# Substitutions in a minibinder against a phage HNHc domain protein

The target was an HNHc domain containing protein from an uncultured Caudovirales phage.

Target sequence: MKRTSFNDGEWTAAKFRSFVTGALRTATKRWPPKYKALKNAYIGRQTNEKTGKQAMHYRCAACDNEFVSNDVQVDHTSPAVDPAKGFVSWDVYVDRLFCEASNLQVLCLPCHKEKTAAEKLLRKKKL

Starting binder sequence: SLEDELFRLLRELQRALRRQWRRFRRRRRKDQDSEDDDEDDEPTERDQRRSKRMLKRLVKALRRMEEEE

Modelled complex:
């Protein structure tokens, strides 16, 4: 039987899913394999041209350019929700979200934005 | 309740990951000029295994909640 209400009747199934996925996404910000991905992209300290000071730099996996830490993000190479299939099950979602470092890459902010936009568009086309 | 169990598991997971992150961050600050590589990998793997066990418990609770009325 499928359960249709949660939190003493205050939440729909959709709100419950949104609450849980939100909490899990917050928790994954501190997922240790993400730090391994950053370490793997690290290229050393170089002069930050905007400040004139030495800062740690990282290589973007998509454009191969070099960026300071504030200009990169750790990205799921295969996203937590497959754009073609959508949400499948909690097993699948959790395994994809809390993945190994081999499914993680470092992208600069523009490349990350472009990838996210493409994934969002693909999800809309599969509705 | 199953909801109370789920919220407790989520809180446990967040606390465990926060502790792991603080240890990792402190080591990185100290080791920027150091060559102590082997010790960092061992604790991270053990921490990751512990967190994966918590995730399995969490998924079991979620499945049960979706099936109960």
């Amino acid at each position: 039987m499928k359960r249709t209400s949660f939190n003493d009747g205050e939440w729909t199934a959709a709100k419950f899913r949104s609450f849980v996925t939100g909490a899990l996404r917050t928790a994954t910000k501190r997922w240790p394999p993400k730090y391994k991905a950053l370490k793997n992209a690290y290229i050393g300290r170089q002069t930050n041209e905007k400040t004139g000071k030495q800062a740690m730099h990282y290589r973007c996996a998509a454009c191969d350019n070099e960026f300071v830490s504030n200009d990169v993000q750790v990205d799921h190479t295969s996203p937590a929700v497959d754009p073609a299939k959508g949400f499948v099950s909690w097993d699948v979602y959790v395994d994809r979200l809390f993945c190994e470092a081999s499914n993680l890459q470092v992208l600069c902010l523009p490349c990350h934005k472009e990838k996210t936009a493409a994934e969002k568009l693909l999800r809309k086309k599969k509705l | 309740s199953l909801e109370d169990e789920l919220f407790r598991l989520l809180r446990e997971l967040q606390r465990a990951l926060r502790r792991q992150w603080r240890r990792f961050r402190r080591r990185r600050r100290k080791d920027q000029d150091s060559e102590d590589d082997d010790e960092d990998d061992e604790p991270t793997e053990r921490d990751q295994r512990r967190s994966k066990r918590m995730l399995k418990r969490l998924v079991k609770a979620l499945r049960r909640m979706e099936e109960e009325e």

All structures and shifts in binding described here were computed, and none was checked by experiment.

Step 1. The starting binder was the first template, the best design so far, and it received S51D, L55V and R63V in helix 2. S51 had rested on target W31, L55 had touched target V94 and F98, and R63 had formed a salt bridge with target D91. Predicted binding was much weaker. The variant could not be placed reliably on the target, so any cost of putting a charge beside tryptophan, shrinking the leucine or removing the bridge remained conjecture.

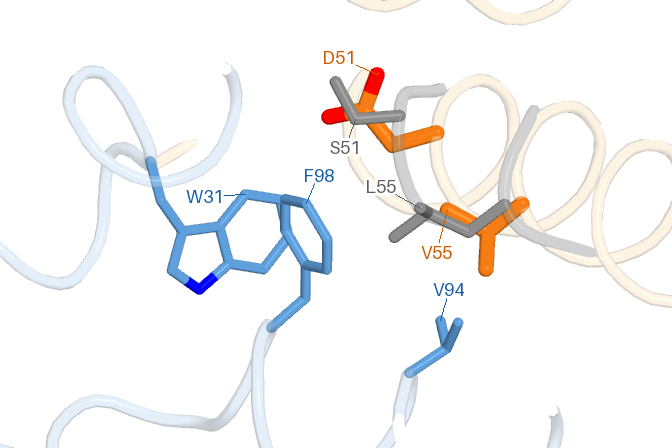
L55V and S51D overlaid on the template's pose near target W31, V94 and F98, with old side chains gray, new ones orange and target residues blue. Each close-up shows one of several predicted models, with close polar atoms joined by dashes; the text goes by what most predictions agree on, which may be fewer bonds.

Step 2. Helix 1 received L6Y, F7Y, L17H and Q32L. L6 had touched target F16, F7 target W11 and F19, and L17 target A27, R30 and W31; Q32 had no lasting partner. This was a far poorer predicted binder. Y6 moved to target V20, Y7 kept only F19, and H17 exchanged A27 for target P32. Binder E3 also lost its links to target R3 and N7. A polar ring may have suited leucine's site badly, though no substitution was isolated.

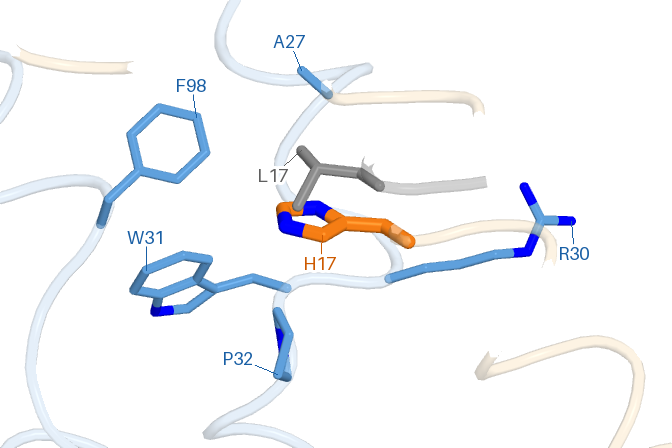
L17H with target A27, R30, W31, P32 and F98.

Step 3. W21Y, E66W and E69Q were combined. W21 had lain against target R30 and Y35, E66 had hydrogen-bonded to target W90 and the R3 backbone, and E69 had touched target K2 and R3. Predicted binding was about the same, and the template stayed. Y21 kept both partners, W66 spread over a patch including target F6, F16 and W90, and Q69 only grazed target M1. The added packing may have offset the lost hydrogen bonds.

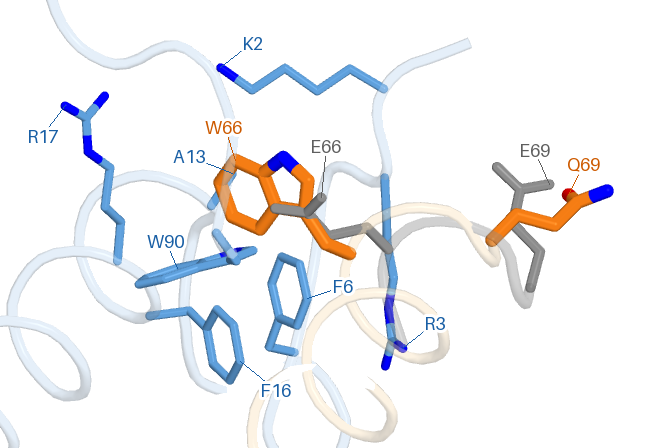
E66W and E69Q with target K2, R3, F6, F16 and W90.

Step 4. The substitutions were L10M, R28M, R63Y and E67L. L10, in helix 1, had sat against target A23 and L24, and R63 had paired with target D91; R28 and E67 had made little or no contact. The variant was predicted to bind worse. M10 only brushed target F19 and A23, while Y63 touched target W90 and hydrogen-bonded to D91. Looser packing and the missing charge pair were both plausible causes.

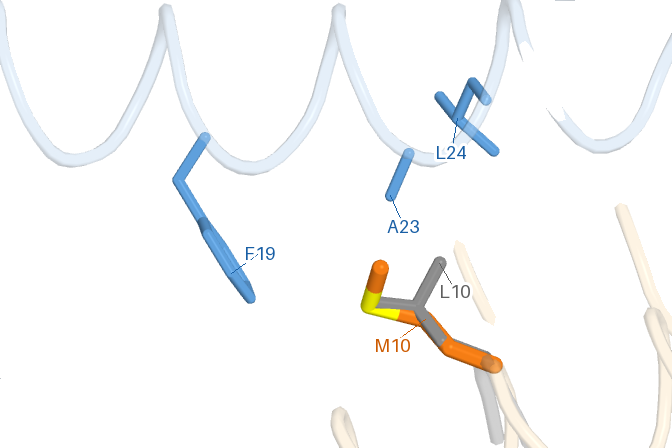
L10M with target F19, A23 and L24.

Step 5. This step introduced E3Q, Q48N and M65V. E3 had bonded to target R3 and N7, Q48 had touched target W31 and P33 and hydrogen-bonded to E100, and M65 had rested on target F6 and F16. Predicted binding hardly changed, so none was kept. Q3 found hydrogen bonds to target S5, N48 nearly lost contact, and V65 retained both phenylalanines. A smaller nonpolar side chain apparently sufficed at position 65.

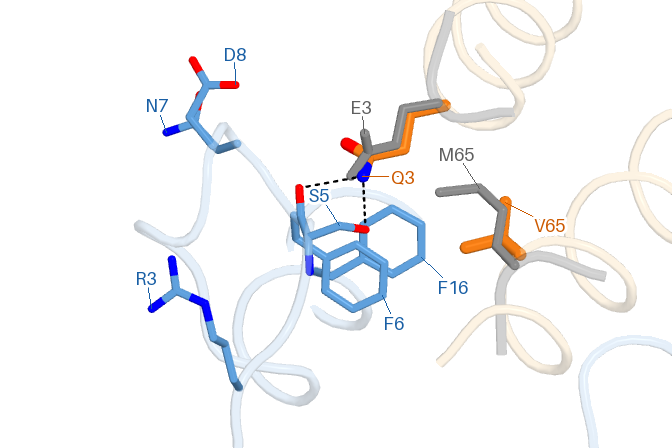
E3Q and M65V with target R3, S5, F6, N7 and F16.

Step 6. F7Y, W21H and E66D were made together. F7 had contacted target W11 and F19, W21 target R30 and Y35, and E66 target R3 and W90. The variant was predicted to bind about as well as the template, which was retained. Y7 stayed on target F19, H21 kept its partners and added a hydrogen bond to Y35, and D66 kept only the backbone bond to R3. A new salt bridge from binder D37 to target K39 may have helped balance the losses.

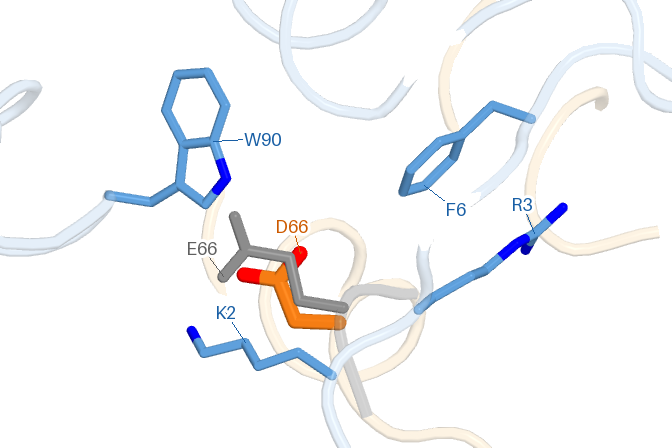
E66D with target K2, R3, F6 and W90.

Step 7. Helix 2 and the tail received L55F, L58I, E67K and E69R. L55 had touched target V94 and F98, L58 target L24, and E69 target K2 and R3; E67 had grazed target M1. The design was predicted to bind more weakly. F55 added target W31, but I58 and K67 had no stable partners and R69 made only glancing contact. Branched isoleucine may have fitted poorly, and positive charges probably did not suit the target's basic N-terminus.

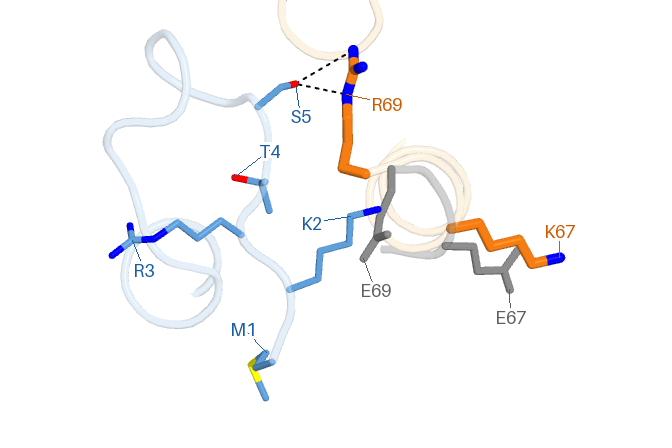
E69R and E67K with target M1, K2, R3, T4 and S5.

Step 8. F7L, L17Q and R28E altered helix 1. F7 had leaned on target W11 and F19, and L17 on target A27, R30 and W31; R28 had no regular partner. The result was a poorer predicted binder. L7 kept only F19, Q17 merely skimmed the leucine's former site, and E28 stayed free. As in step 2, the result suggested that a polar residue was a poor replacement for L17.

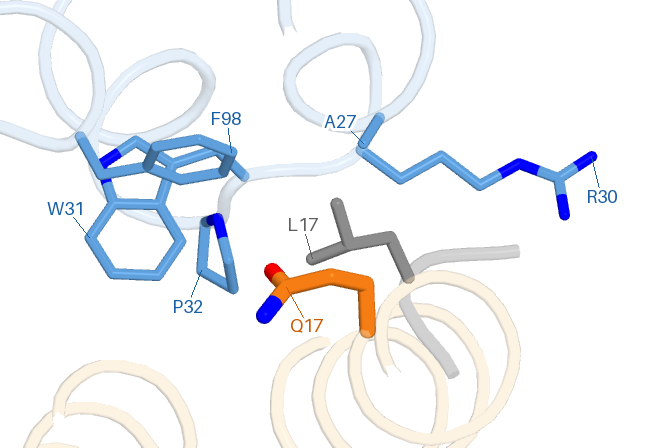
L17Q with target A27, R30, W31, P32 and F98.

Step 9. The template received L6W, R18W, L62V and E68D. L6 had touched target F16, R18 the like-charged target R30, and L62 target F16, V20 and W90; E68 had brushed target R3. Predicted binding was essentially level, and nothing was carried forward. V62 lost V20, while W6 moved onto target F19 and V20, perhaps compensating. W18 stayed on target R30 and D68 formed a backbone bond with target M1, but binder L10 lost its packing.

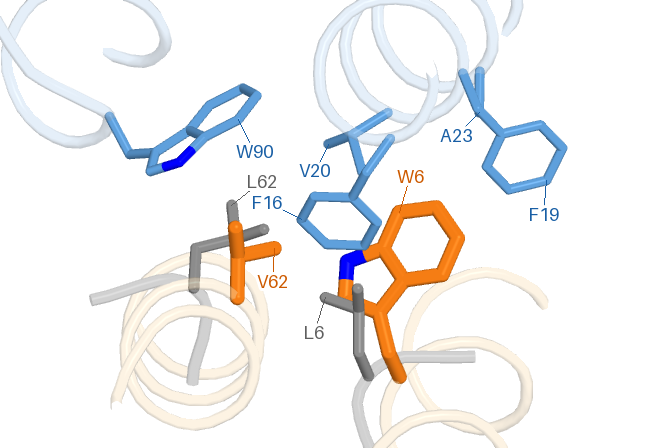
L62V and L6W with target F16, F19, V20, A23 and W90.

Step 10. K52N, R63T and E66Y replaced charged residues in helix 2. K52 had touched target W31 and paired with target E100, R63 had paired with target D91, and E66 had bonded to target R3 and W90. This variant was predicted to bind worse. Both salt bridges vanished, although Y66 gained packing against target M1, F6, F16 and W90. The aromatic contacts seemingly could not make up for leaving the target's acidic residues unpaired.

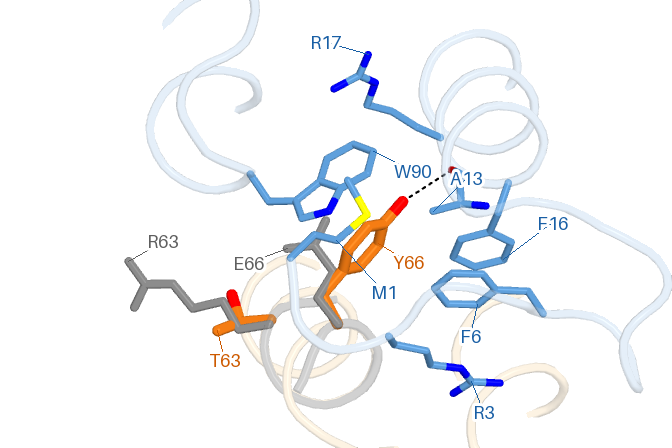
E66Y and R63T with target M1, R3, F6, A13, F16 and W90.

Step 11. This step combined L10N, F24M, R28A and M65Q. L10 had rested on target A23 and L24, binder F24 on target Y35, and M65 on target F6 and F16; R28 had been unengaged. The design was predicted to bind much more weakly. No trustworthy arrangement of the complex emerged, so new contacts could not be read. Placing polar amides at two hydrophobic sites was a likely cause.

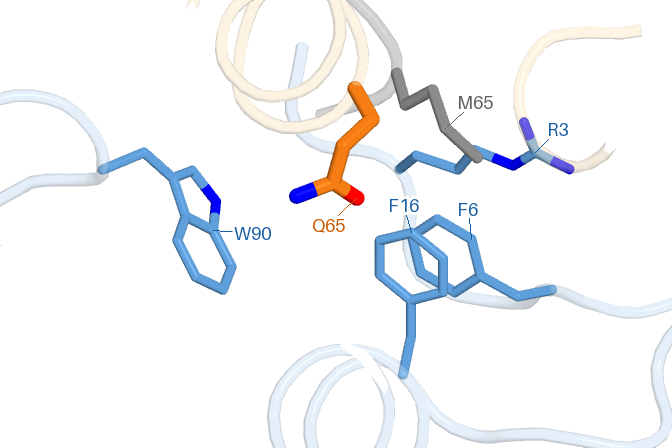
M65Q with target R3, F6, F16 and W90.

Step 12. The substitutions were Q14D, E35A and T44D. Q14, in helix 1, had grazed target A23 and A27, loop residue E35 had no lasting partner, and T44, in helix 2, had touched target P32. The variant was predicted to bind more tightly and became the template, carrying all three forward. The new residues' contacts did not explain the gain: D14 only brushed target T26 and A27, and A35 and D44 were free. The benefit may have been indirect, since binder L13 now reached target A27 and binder D41 formed a salt bridge with target K39.

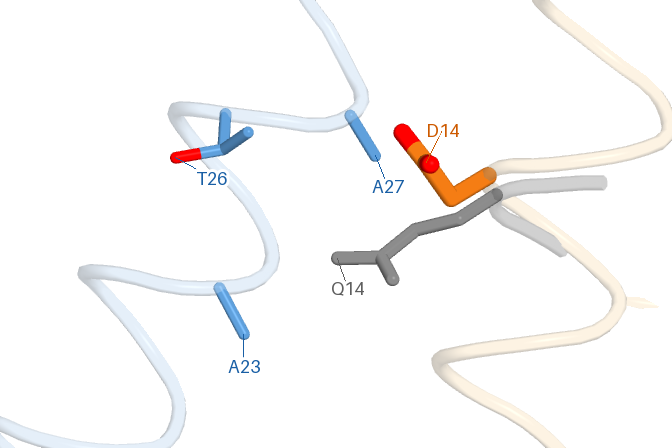
Q14D with target A23, T26 and A27.

Step 13. The new template received L17M, W21D, D41Y and V59Y. L17 had touched target A27, R30 and W31, W21 target R30 and Y35, and V59 target W90, D91 and V94; D41 had paired with target K39. Predicted binding was weaker. M17 kept its partners, and D21 gained a salt bridge to R30 but lost Y35. Y41 touched K39 without a charge pair, and Y59 retained only D91. The lost packing and bridge probably outweighed the new pair.

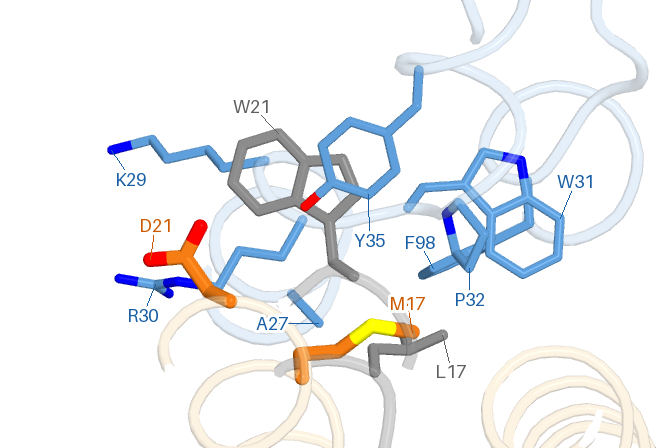
L17M and W21D with target A27, R30, W31 and Y35.

Step 14. D41E, Q48E and K52R were made in helix 2. D41 had paired with target K39, Q48 had touched target P33, and K52 had paired with target E100. This was a comparable predicted binder, and the template stood. E41 lost its bridge, while E48 gained one to target K36 but sat near the like-charged E100. R52 kept its bridge and added contacts with target W31 and the F98 backbone. Gains and losses appeared to cancel.

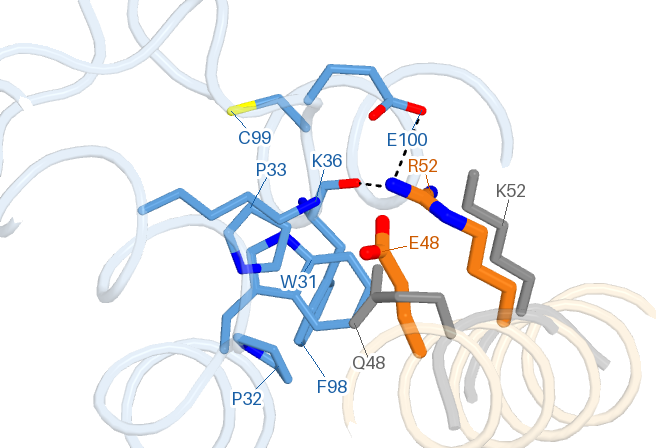
Q48E and K52R with target W31, P33, K36, F98 and E100.

Step 15. E3Q, F7L, Q20M and L58D were introduced together. E3 had bonded to target R3 and N7, while F7, Q20 and L58 had rested on target F19, P32 and L24, respectively. The variant was predicted to bind far worse, and its position on the target was too uncertain to interpret. Since E3Q had been tolerated in step 5, a charge at the hydrophobic position 58 was the leading suspect, though F7L and Q20M could have contributed.

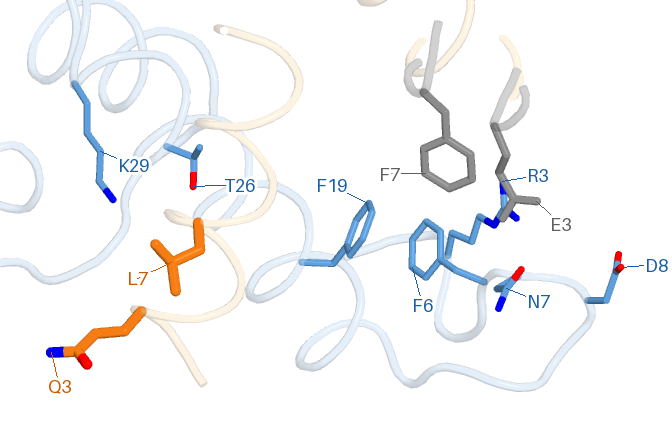
E3Q and F7L overlaid on the template's pose near target R3, F6, N7, D8 and F19.

Step 16. This step made R18D, W21F and M65D. R18 had lain beside target R30, W21 against target R30 and Y35, and M65 against target F6 and F16. The result was a much poorer predicted binder. Yet D18 formed a salt bridge with R30, F21 kept both partners, and D65 paired with target R3. D65 also lost F16 and put a charge against F6, which probably cost more than the new bridges returned.

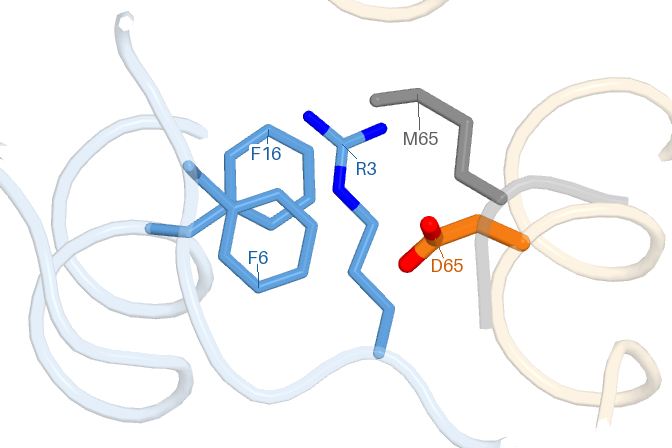
M65D with target R3, F6 and F16.

Step 17. The template received F7Y, F24H, D31V and M65I. F7 had touched target F19, F24 target Y35, and M65 target F6 and F16; D31 had no stable contact. The variant was predicted to bind better and became the template. Y7, H24 and I65 kept the same partners, and V31 remained free. Binder Q48 and K52 regained target W31, and Q48 its hydrogen bond to target E100, while binder E42 lost a bridge to target K36. Isoleucine may have suited the phenylalanines, but the contacts did not single out a cause.

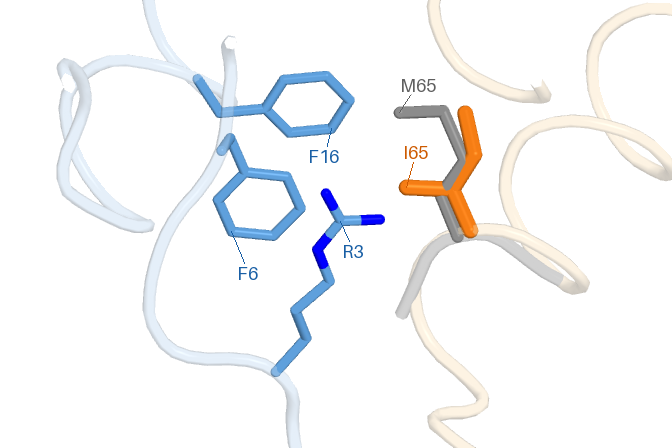
M65I with target R3, F6 and F16.

The best design overall came from step 17. It carried F7Y, Q14D, F24H, D31V, E35A, T44D and M65I, had a confidently modelled interface, and was predicted to bind more tightly than the starting binder.

Final binder sequence: SLEDELYRLLRELDRALRRQWRRHRRRRRKVQDSADDDEDDEPDERDQRRSKRMLKRLVKALRRIEEEE

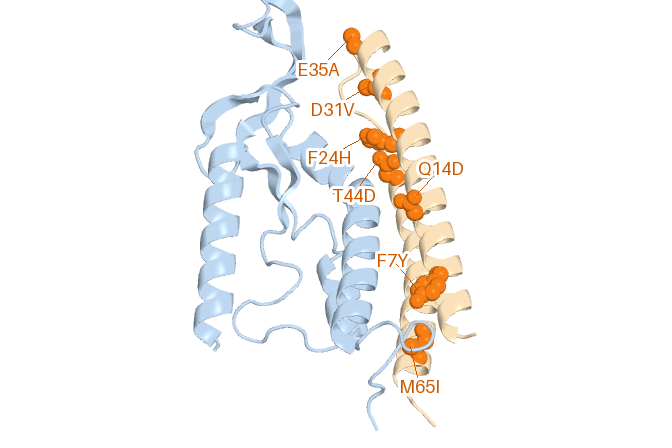
The whole final complex, with the target pale blue, the binder pale orange and side chains that differ from the start as orange spheres.

The predictions favored a hydrophobic face spanning both binder helices, although substitutions always came in groups, so each preference is an inference. Leucine was favored at position 10 against target A23 and L24, at 17 against target A27, R30 and W31, at 55 against target W31, V94 and F98, and at 58 against target L24. Binder V59 covered target V94, and binder L6 and L62 met target F16. Position 65 called for a nonpolar side chain, such as isoleucine, methionine or valine, against target F6 and F16.

Around that face, the predictions favored rings: phenylalanine or tyrosine at binder position 7 against target F19, tryptophan, tyrosine or histidine at 21 against target R30 and Y35, and phenylalanine or histidine at 24 against target Y35. They also favored keeping binder R63 paired with target D91 and a positive residue at 52 paired with target E100. The bridge from binder D41 to target K39 may have helped, while binder positions 3, 48 and 66 were more permissive.

The predictions argued against polar or charged residues at binder positions 10, 17, 58 and 65, and more tentatively against bulk at 59 or a positive tail near target K2 and R3. New salt bridges did not rescue predicted binding in steps 13 and 16, where hydrophobic packing was given up.